# Minibinder design against a Burkholderia DUF1488 protein

The target is a DUF1488 domain-containing protein from Burkholderia, and the sequence used may be just one domain of it.

Target sequence: MRDHSSRTMTDPTTCLTYPIVCDDLSLSFSAYGTGWGYVAIKLPADIIREKLGANMATREQMLAAFESNRDKITIAVHRHALPSDGRHIQLDKSDF

The site lies mainly on the target's β-strands, with some neighbouring loop and helix residues. The binder is a helical minibinder of 63 residues.

Starting binder: QLSWEEIHKLIQKMSIKALEKFKKKLKKYAEKNKKKLSKKTKGRIIAILHMIDLMIEYKRQNQ

Structure prediction before any mutation:
Amino acid sequence: MRDHSSRTMTDPTTCLTYPIVCDDLSLSFSAYGTGWGYVAIKLPADIIREKLGANMATREQMLAAFESNRDKITIAVHRHALPSDGRHIQLDKSDF
Amino acid sequence: QLSWEEIHKLIQKMSIKALEKFKKKLKKYAEKNKKKLSKKTKGRIIAILHMIDLMIEYKRQNQ
């Protein structure tokens, strides 16, 4: 348990851009933050349904789940090393 | 040099037509200067082009 680092670190803001809905109902978006850069991200539809509470496979439900879970998604993004060449990362179930 | 937040705010305000023009100009700049651009600058340009593409598609989905 524990974690005392609630005071020390740092990483005060990570911004997620507006997502787009892909043909397979996955979401594409980007994250950026002070001091670490920019990454493009794909969030698969099955994770949105299983981990983020989208009850139906619709555009509106996927977008609503994204907006309700920006904090969880940000945490998931931070579990990945940042690619140096601008390639995207794909989130998976182990990130949640 | 602009921060990623400043770049995002700039492209967020641009119309789809303005974004397409900016993308075209940035691609031409990168091709013209391909041999003299550093790896870091090339990576930054690639990221900006990707951000522009996402913004264009976002605006198309929400117009």

Nothing here is measured: every structure and every effect on binding is a prediction. Each mutant is built on the incumbent, the best design so far, and compared with it. All changes are in the binder. The starting design cannot be placed reliably on the target, so its contacts are unknown.

## Gln61Phe

Binder Gln61, in helix 3, has no established partner and becomes an aromatic phenylalanine. Predicted affinity goes down. The mutant's placement is also uncertain, so contacts cannot explain the loss.

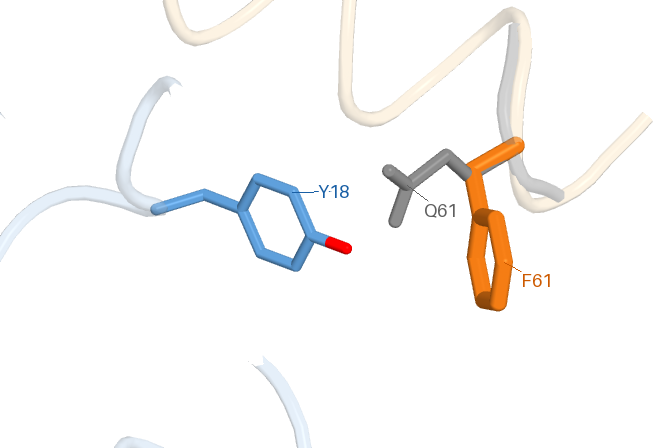
Gln61Phe near target Tyr18, with the old binder laid onto the new pose; the old side chain is gray, the new one orange and target residues blue. These views use one predicted model apiece and draw its polar contacts as dashes; the text follows the consensus of the predictions, so the two can differ.

## Leu54Ser and Tyr58Arg

Two large helix 3 side chains with unknown contacts give way to a small hydroxyl and a positive charge. The model reports impaired binding. No dependable pose emerges, and neither change can be blamed alone.

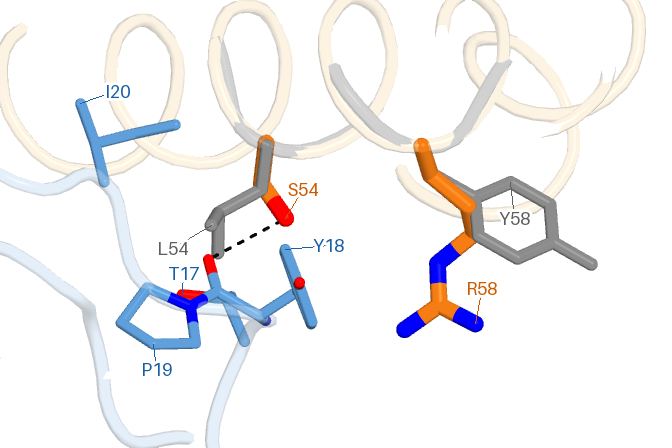
Leu54Ser and Tyr58Arg with target Thr17, Tyr18, Pro19 and Ile20, the old binder laid onto the new pose.

## Glu5Tyr and Glu57Asn

These changes remove negative charges from helices 1 and 3, where no contacts are yet known. In the predictions, the pair appears roughly neutral. The binder remains unplaced and the incumbent stays.

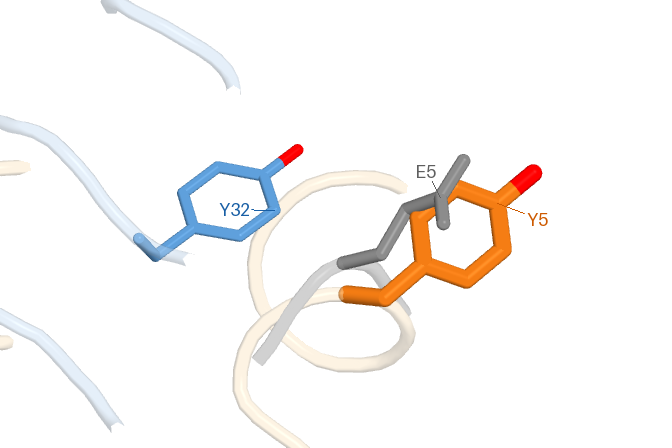
Glu5Tyr with target Tyr32.

## Gln61Glu

The amide of Gln61, still without a known partner, becomes an acid of similar size. Predicted affinity falls. Glutamate cannot donate a hydrogen bond as glutamine can, though with no trustworthy pose that is only a possible cause.

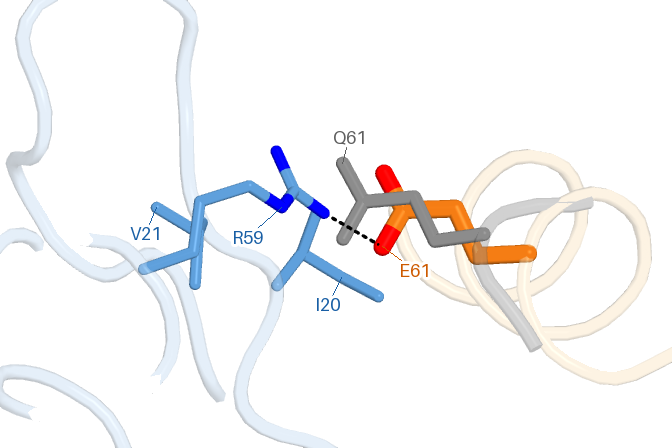
Gln61Glu with target Ile20, Val21 and Arg59.

## Tyr58Leu

Binder Tyr58, whose contacts are unknown, trades its ring for an aliphatic side chain. Modelled binding is essentially unaltered. The pose stays unresolved, and the change is not kept.

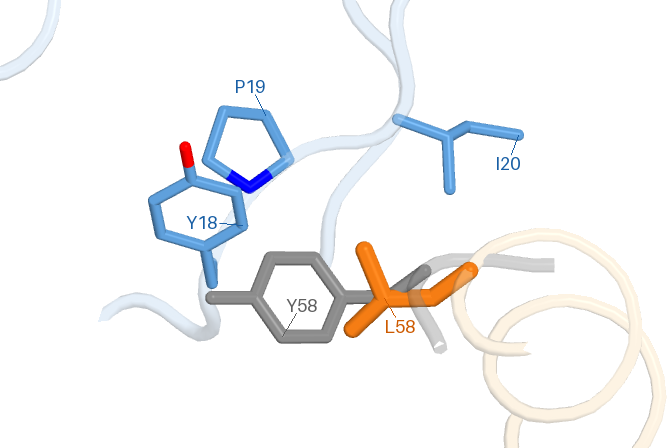
Tyr58Leu with target Tyr18, Pro19 and Ile20.

## Gln61Trp

Gln61, with no contacts assigned, is replaced by the bulkiest side chain. The change appears to compromise predicted binding. There is again no firm pose to interpret, but glutamine outperforms both aromatics and the acid.

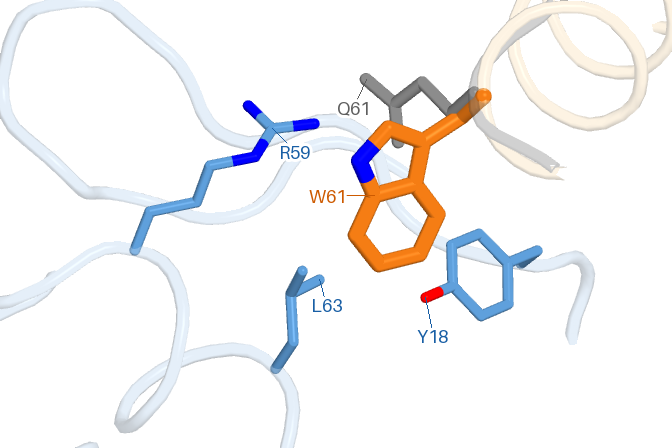
Gln61Trp with target Tyr18, Arg59 and Leu63, the old binder laid onto the new pose.

## Leu54Val

Binder Leu54, also without known partners, becomes shorter and β-branched. Predicted affinity drops. The placement remains doubtful, but valine's shorter reach and poorer fit to a helix could both contribute.

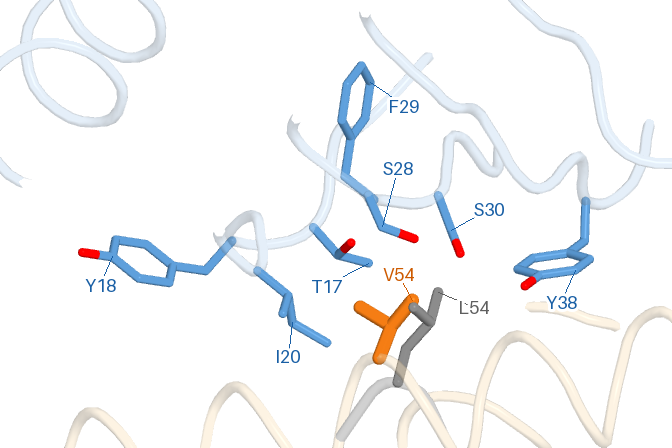
Leu54Val with target Tyr18, Ile20, Ser28, Phe29 and Ser30.

## Gln12Leu

Polar Gln12 in helix 1, with no defined contact, becomes hydrophobic. The model gives improved binding, and this mutant becomes the incumbent.

The binder now has a credible pose, in which Leu12 rests against Tyr18 in a target loop. Leucine probably covers that ring at a lower cost than an amide, which must give up water to be buried.

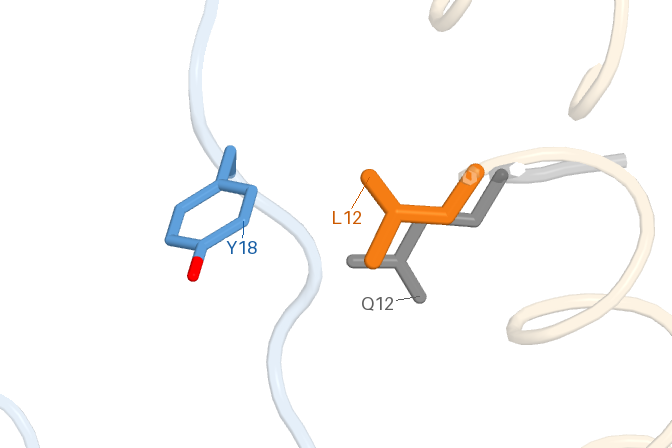
Gln12Leu with target Tyr18.

## Tyr58Leu again

With Leu12 present, binder Tyr58 lies against target Tyr18, and leucine is tried here once more. This time it appears to weaken predicted binding.

Leu58 touches target Tyr18 and Ile20, but the backbone of binder Gln61 loses a hydrogen bond to target Arg59. The ring may help position the end of helix 3. The earlier neutral result could simply reflect a binder with no settled interface to disturb.

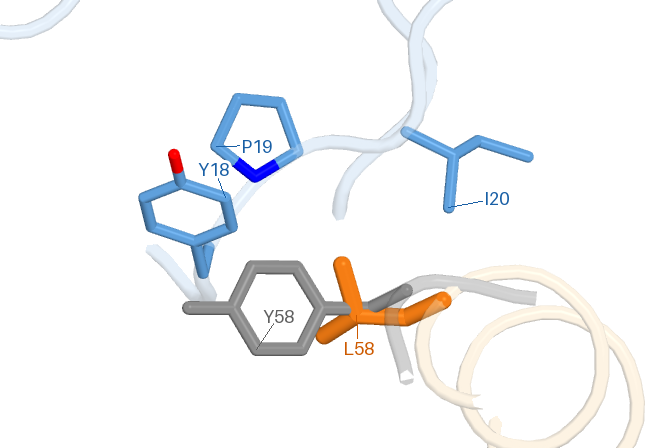
Tyr58Leu with target Tyr18, Pro19 and Ile20.

## Leu54Thr

Binder Leu54 sits on target strand residues Ile20, Ser28 and Phe29, and is changed to threonine. Predicted affinity goes down sharply, and the pose becomes unreliable. Together with the valine result, this suggests that the largely hydrophobic patch needs leucine's reach and is poorly served by short, β-branched residues.

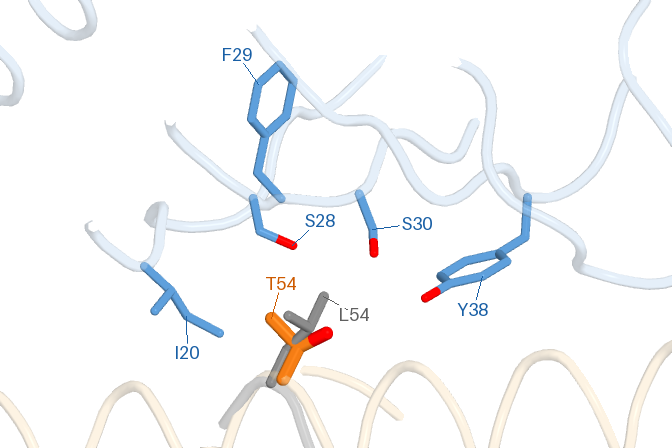
Leu54Thr with target Ile20, Ser28, Phe29, Ser30 and Tyr38.

## Glu5Ile

Binder Glu5 leans on target Tyr32, a strand residue, and becomes isoleucine. Modelled binding is severely impaired, and the binder no longer docks convincingly. Lying next to a ring evidently need not make a position hydrophobic; this one may depend on a polar group.

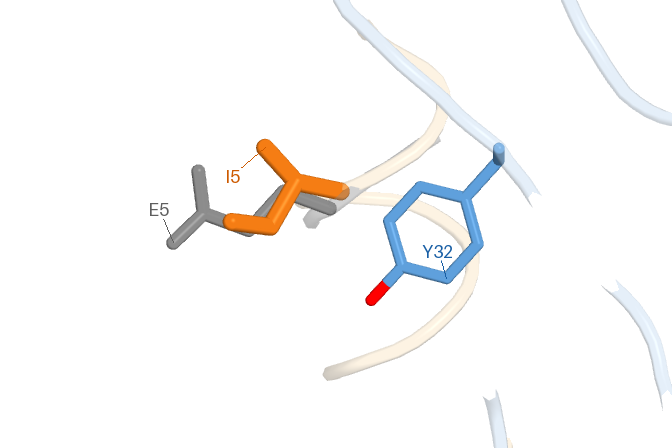
Glu5Ile with target Tyr32.

## Tyr58Lys

The Tyr58 ring, in contact with target Tyr18, is exchanged for a flexible, positively charged chain. Predicted binding appears badly compromised, with no clear pose remaining. Leucine is the milder substitution, so both hydrophobic surface and ring shape probably matter.

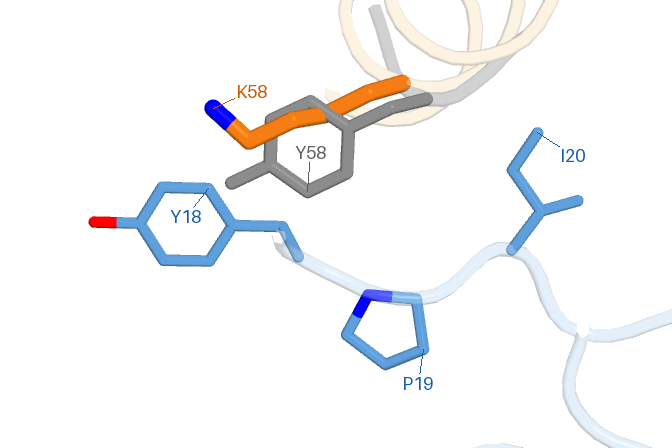
Tyr58Lys with target Tyr18, Pro19 and Ile20.

## Glu5Leu

Glu5, beside target Tyr32, now becomes leucine. Predicted affinity declines, and the placement is again in doubt. Leucine suits a helix better than isoleucine, which may explain the smaller loss, but neither has a polar group.

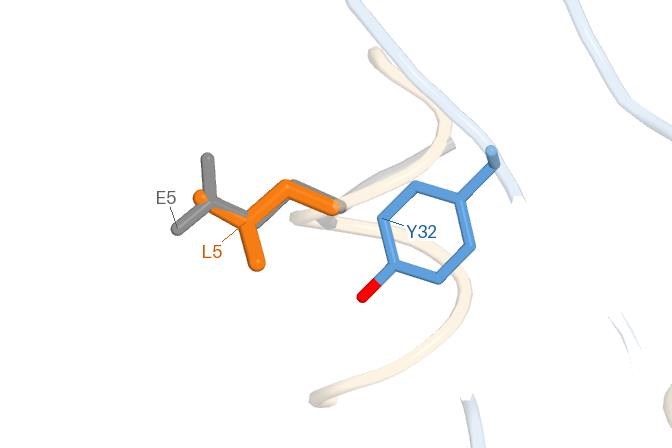
Glu5Leu with target Tyr32.

## His8Tyr

Binder His8 in helix 1 touches target Thr17 and Tyr32 and hydrogen-bonds to the latter. Changing it to tyrosine gives greatly improved binding in the model, and Tyr8 joins the incumbent.

The new ring keeps both neighbours, but its hydrogen bond goes to the backbone of target Tyr18. The longer side chain seems to bridge the site, reaching a main-chain group that offers a firmer anchor than a mobile side chain would.

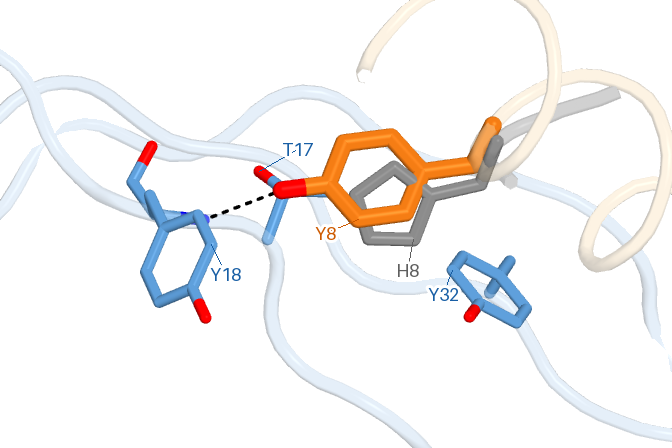
His8Tyr with target Thr17, Tyr18 and Tyr32.

## Leu12Phe

Leu12, which covers target Tyr18, is enlarged to phenylalanine. The computed effect appears about neutral. Phe12 meets the same residue, suggesting that hydrophobic contact is enough and a ring adds little. Leucine stays.

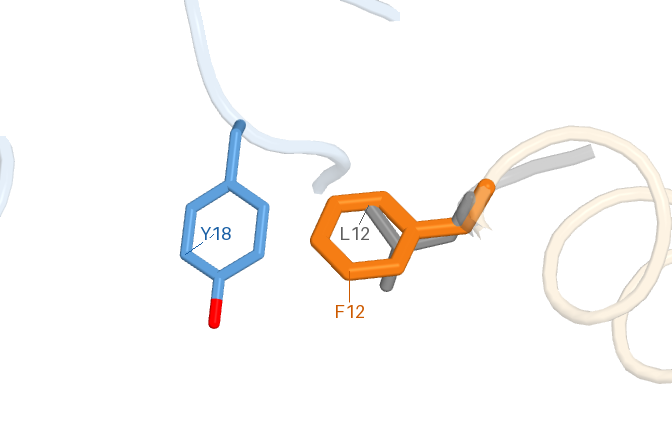
Leu12Phe with target Tyr18.

## Leu54Pro and Gln61Glu

Both changes fall in helix 3. Binder Leu54 contacts target Ile20, Ser28 and Phe29. Binder Gln61 touches Ile20 and hydrogen-bonds to the Val21 backbone, while its own backbone bonds to target Arg59.

Predicted affinity falls steeply, and no reliable pose survives. Proline probably distorts the helix, and glutamate may be unable to keep the Val21 bond, but their shares cannot be separated.

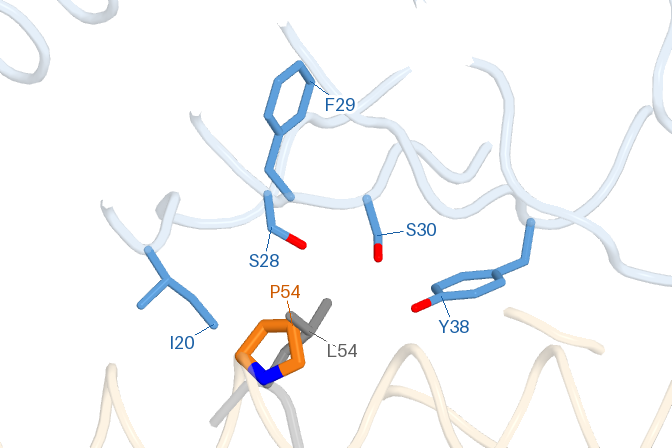
Leu54Pro with target Ile20, Ser28, Phe29, Ser30 and Tyr38.

## Glu5His

Glu5, still resting on target Tyr32, is changed to histidine. The model shows improved binding, and His5 is carried forward.

His5 keeps the contact and adds a hydrogen bond to Tyr32, the partner that position 8 no longer bonds to. A compact polar ring seems well matched to tyrosine, which presents both a flat face and a hydroxyl.

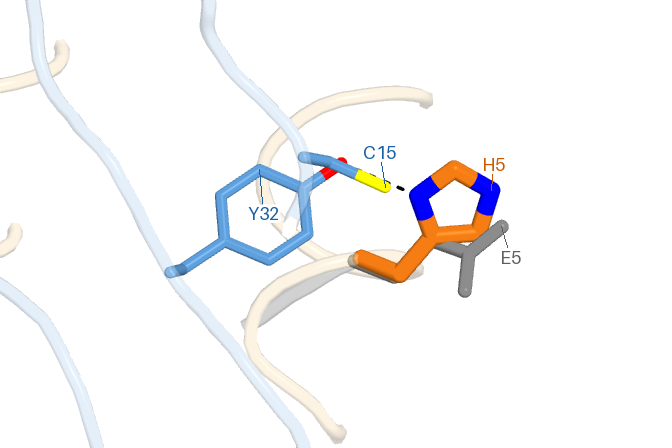
Glu5His with target Cys15 and Tyr32.

## His5Phe

His5, which both touches and hydrogen-bonds to target Tyr32, becomes phenylalanine. The change appears to compromise predicted binding heavily.

Phe5 only grazes Tyr32, and the hydrogen bond is gone. As with isoleucine and leucine, the missing polar group is the likely cause. The earlier neutral tyrosine says little, since it came with another change in an unplaced binder.

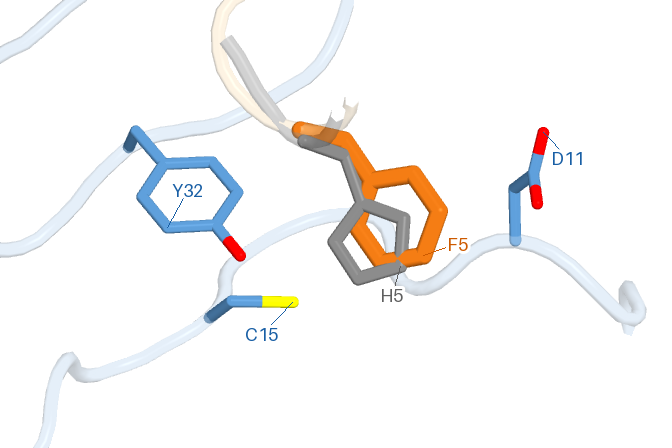
His5Phe with target Asp11, Cys15 and Tyr32.

## Trp4Tyr and Ala47Asn

Binder Trp4 in helix 1 lies over target Tyr32, Gly37 and Tyr38, and Ala47 in helix 3 touches Tyr38. They become a smaller ring and a polar amide, respectively. Predicted affinity goes up, and both changes are kept.

Tyr4 and Asn47 retain the same partners, while binder His50 gains contact with target Tyr38 and binder Met51 with target Tyr32. Helix 3 may be settling closer to these rings, but neither change is tested alone, so the credit belongs to the pair.

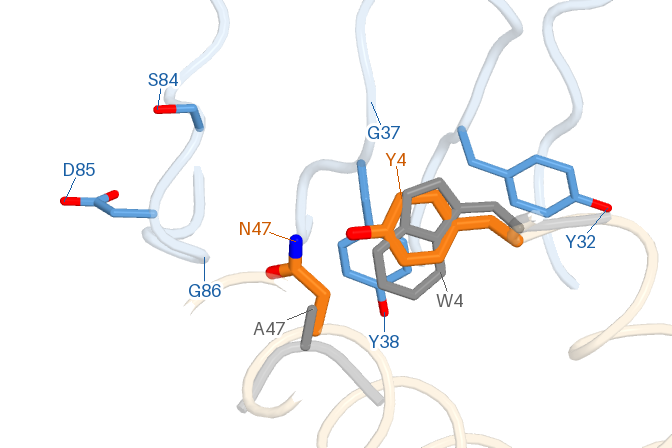
Trp4Tyr and Ala47Asn with target Tyr32, Gly37, Tyr38 and Gly86.

## The resulting design

The best design overall carries Trp4Tyr, Glu5His, His8Tyr, Gln12Leu and Ala47Asn. Its predicted binding is far better than that of the start, and its interface is modelled with confidence.

Final binder: QLSYHEIYKLILKMSIKALEKFKKKLKKYAEKNKKKLSKKTKGRIINILHMIDLMIEYKRQNQ

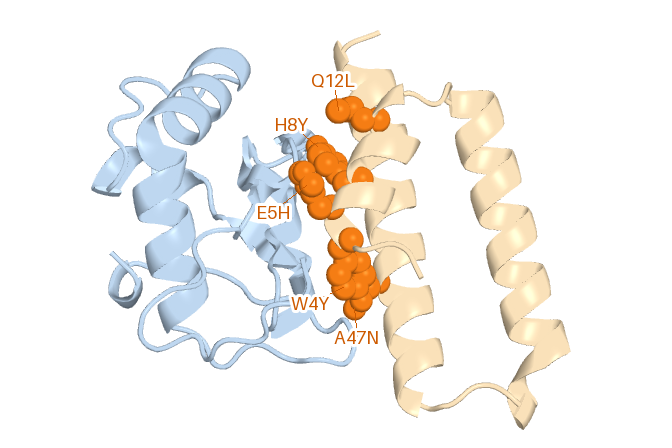
The final complex, with the target in pale blue, the binder in pale orange and side chains that differ from the start as orange spheres.

## What the target wants from a binder

The predictions favor two helices that cover target Tyr18, Ile20, Tyr32 and Tyr38, combining hydrophobic contact with well-placed hydrogen bonds. On binder helix 1, that means a tyrosine at position 8 that reaches the Tyr18 backbone, a histidine at 5 bonded to Tyr32, and leucine or phenylalanine at 12 against Tyr18. Binder Tyr4, over Tyr32, Gly37 and Tyr38, is supported only in combination with Asn47.

On helix 3, they favor leucine at 54 over Ile20, Ser28 and Phe29, tyrosine at 58 against Tyr18, and glutamine at 61 bonded to the Val21 backbone. Binder His50 and the Met51 backbone hydrogen-bond to target Tyr38, and binder Glu57 touches Ile20, though none of these positions is varied alone.

The predictions disfavor purely hydrophobic residues at binder position 5, short or helix-breaking ones at 54, loss of the ring at 58, and aromatic or acidic replacements at 61.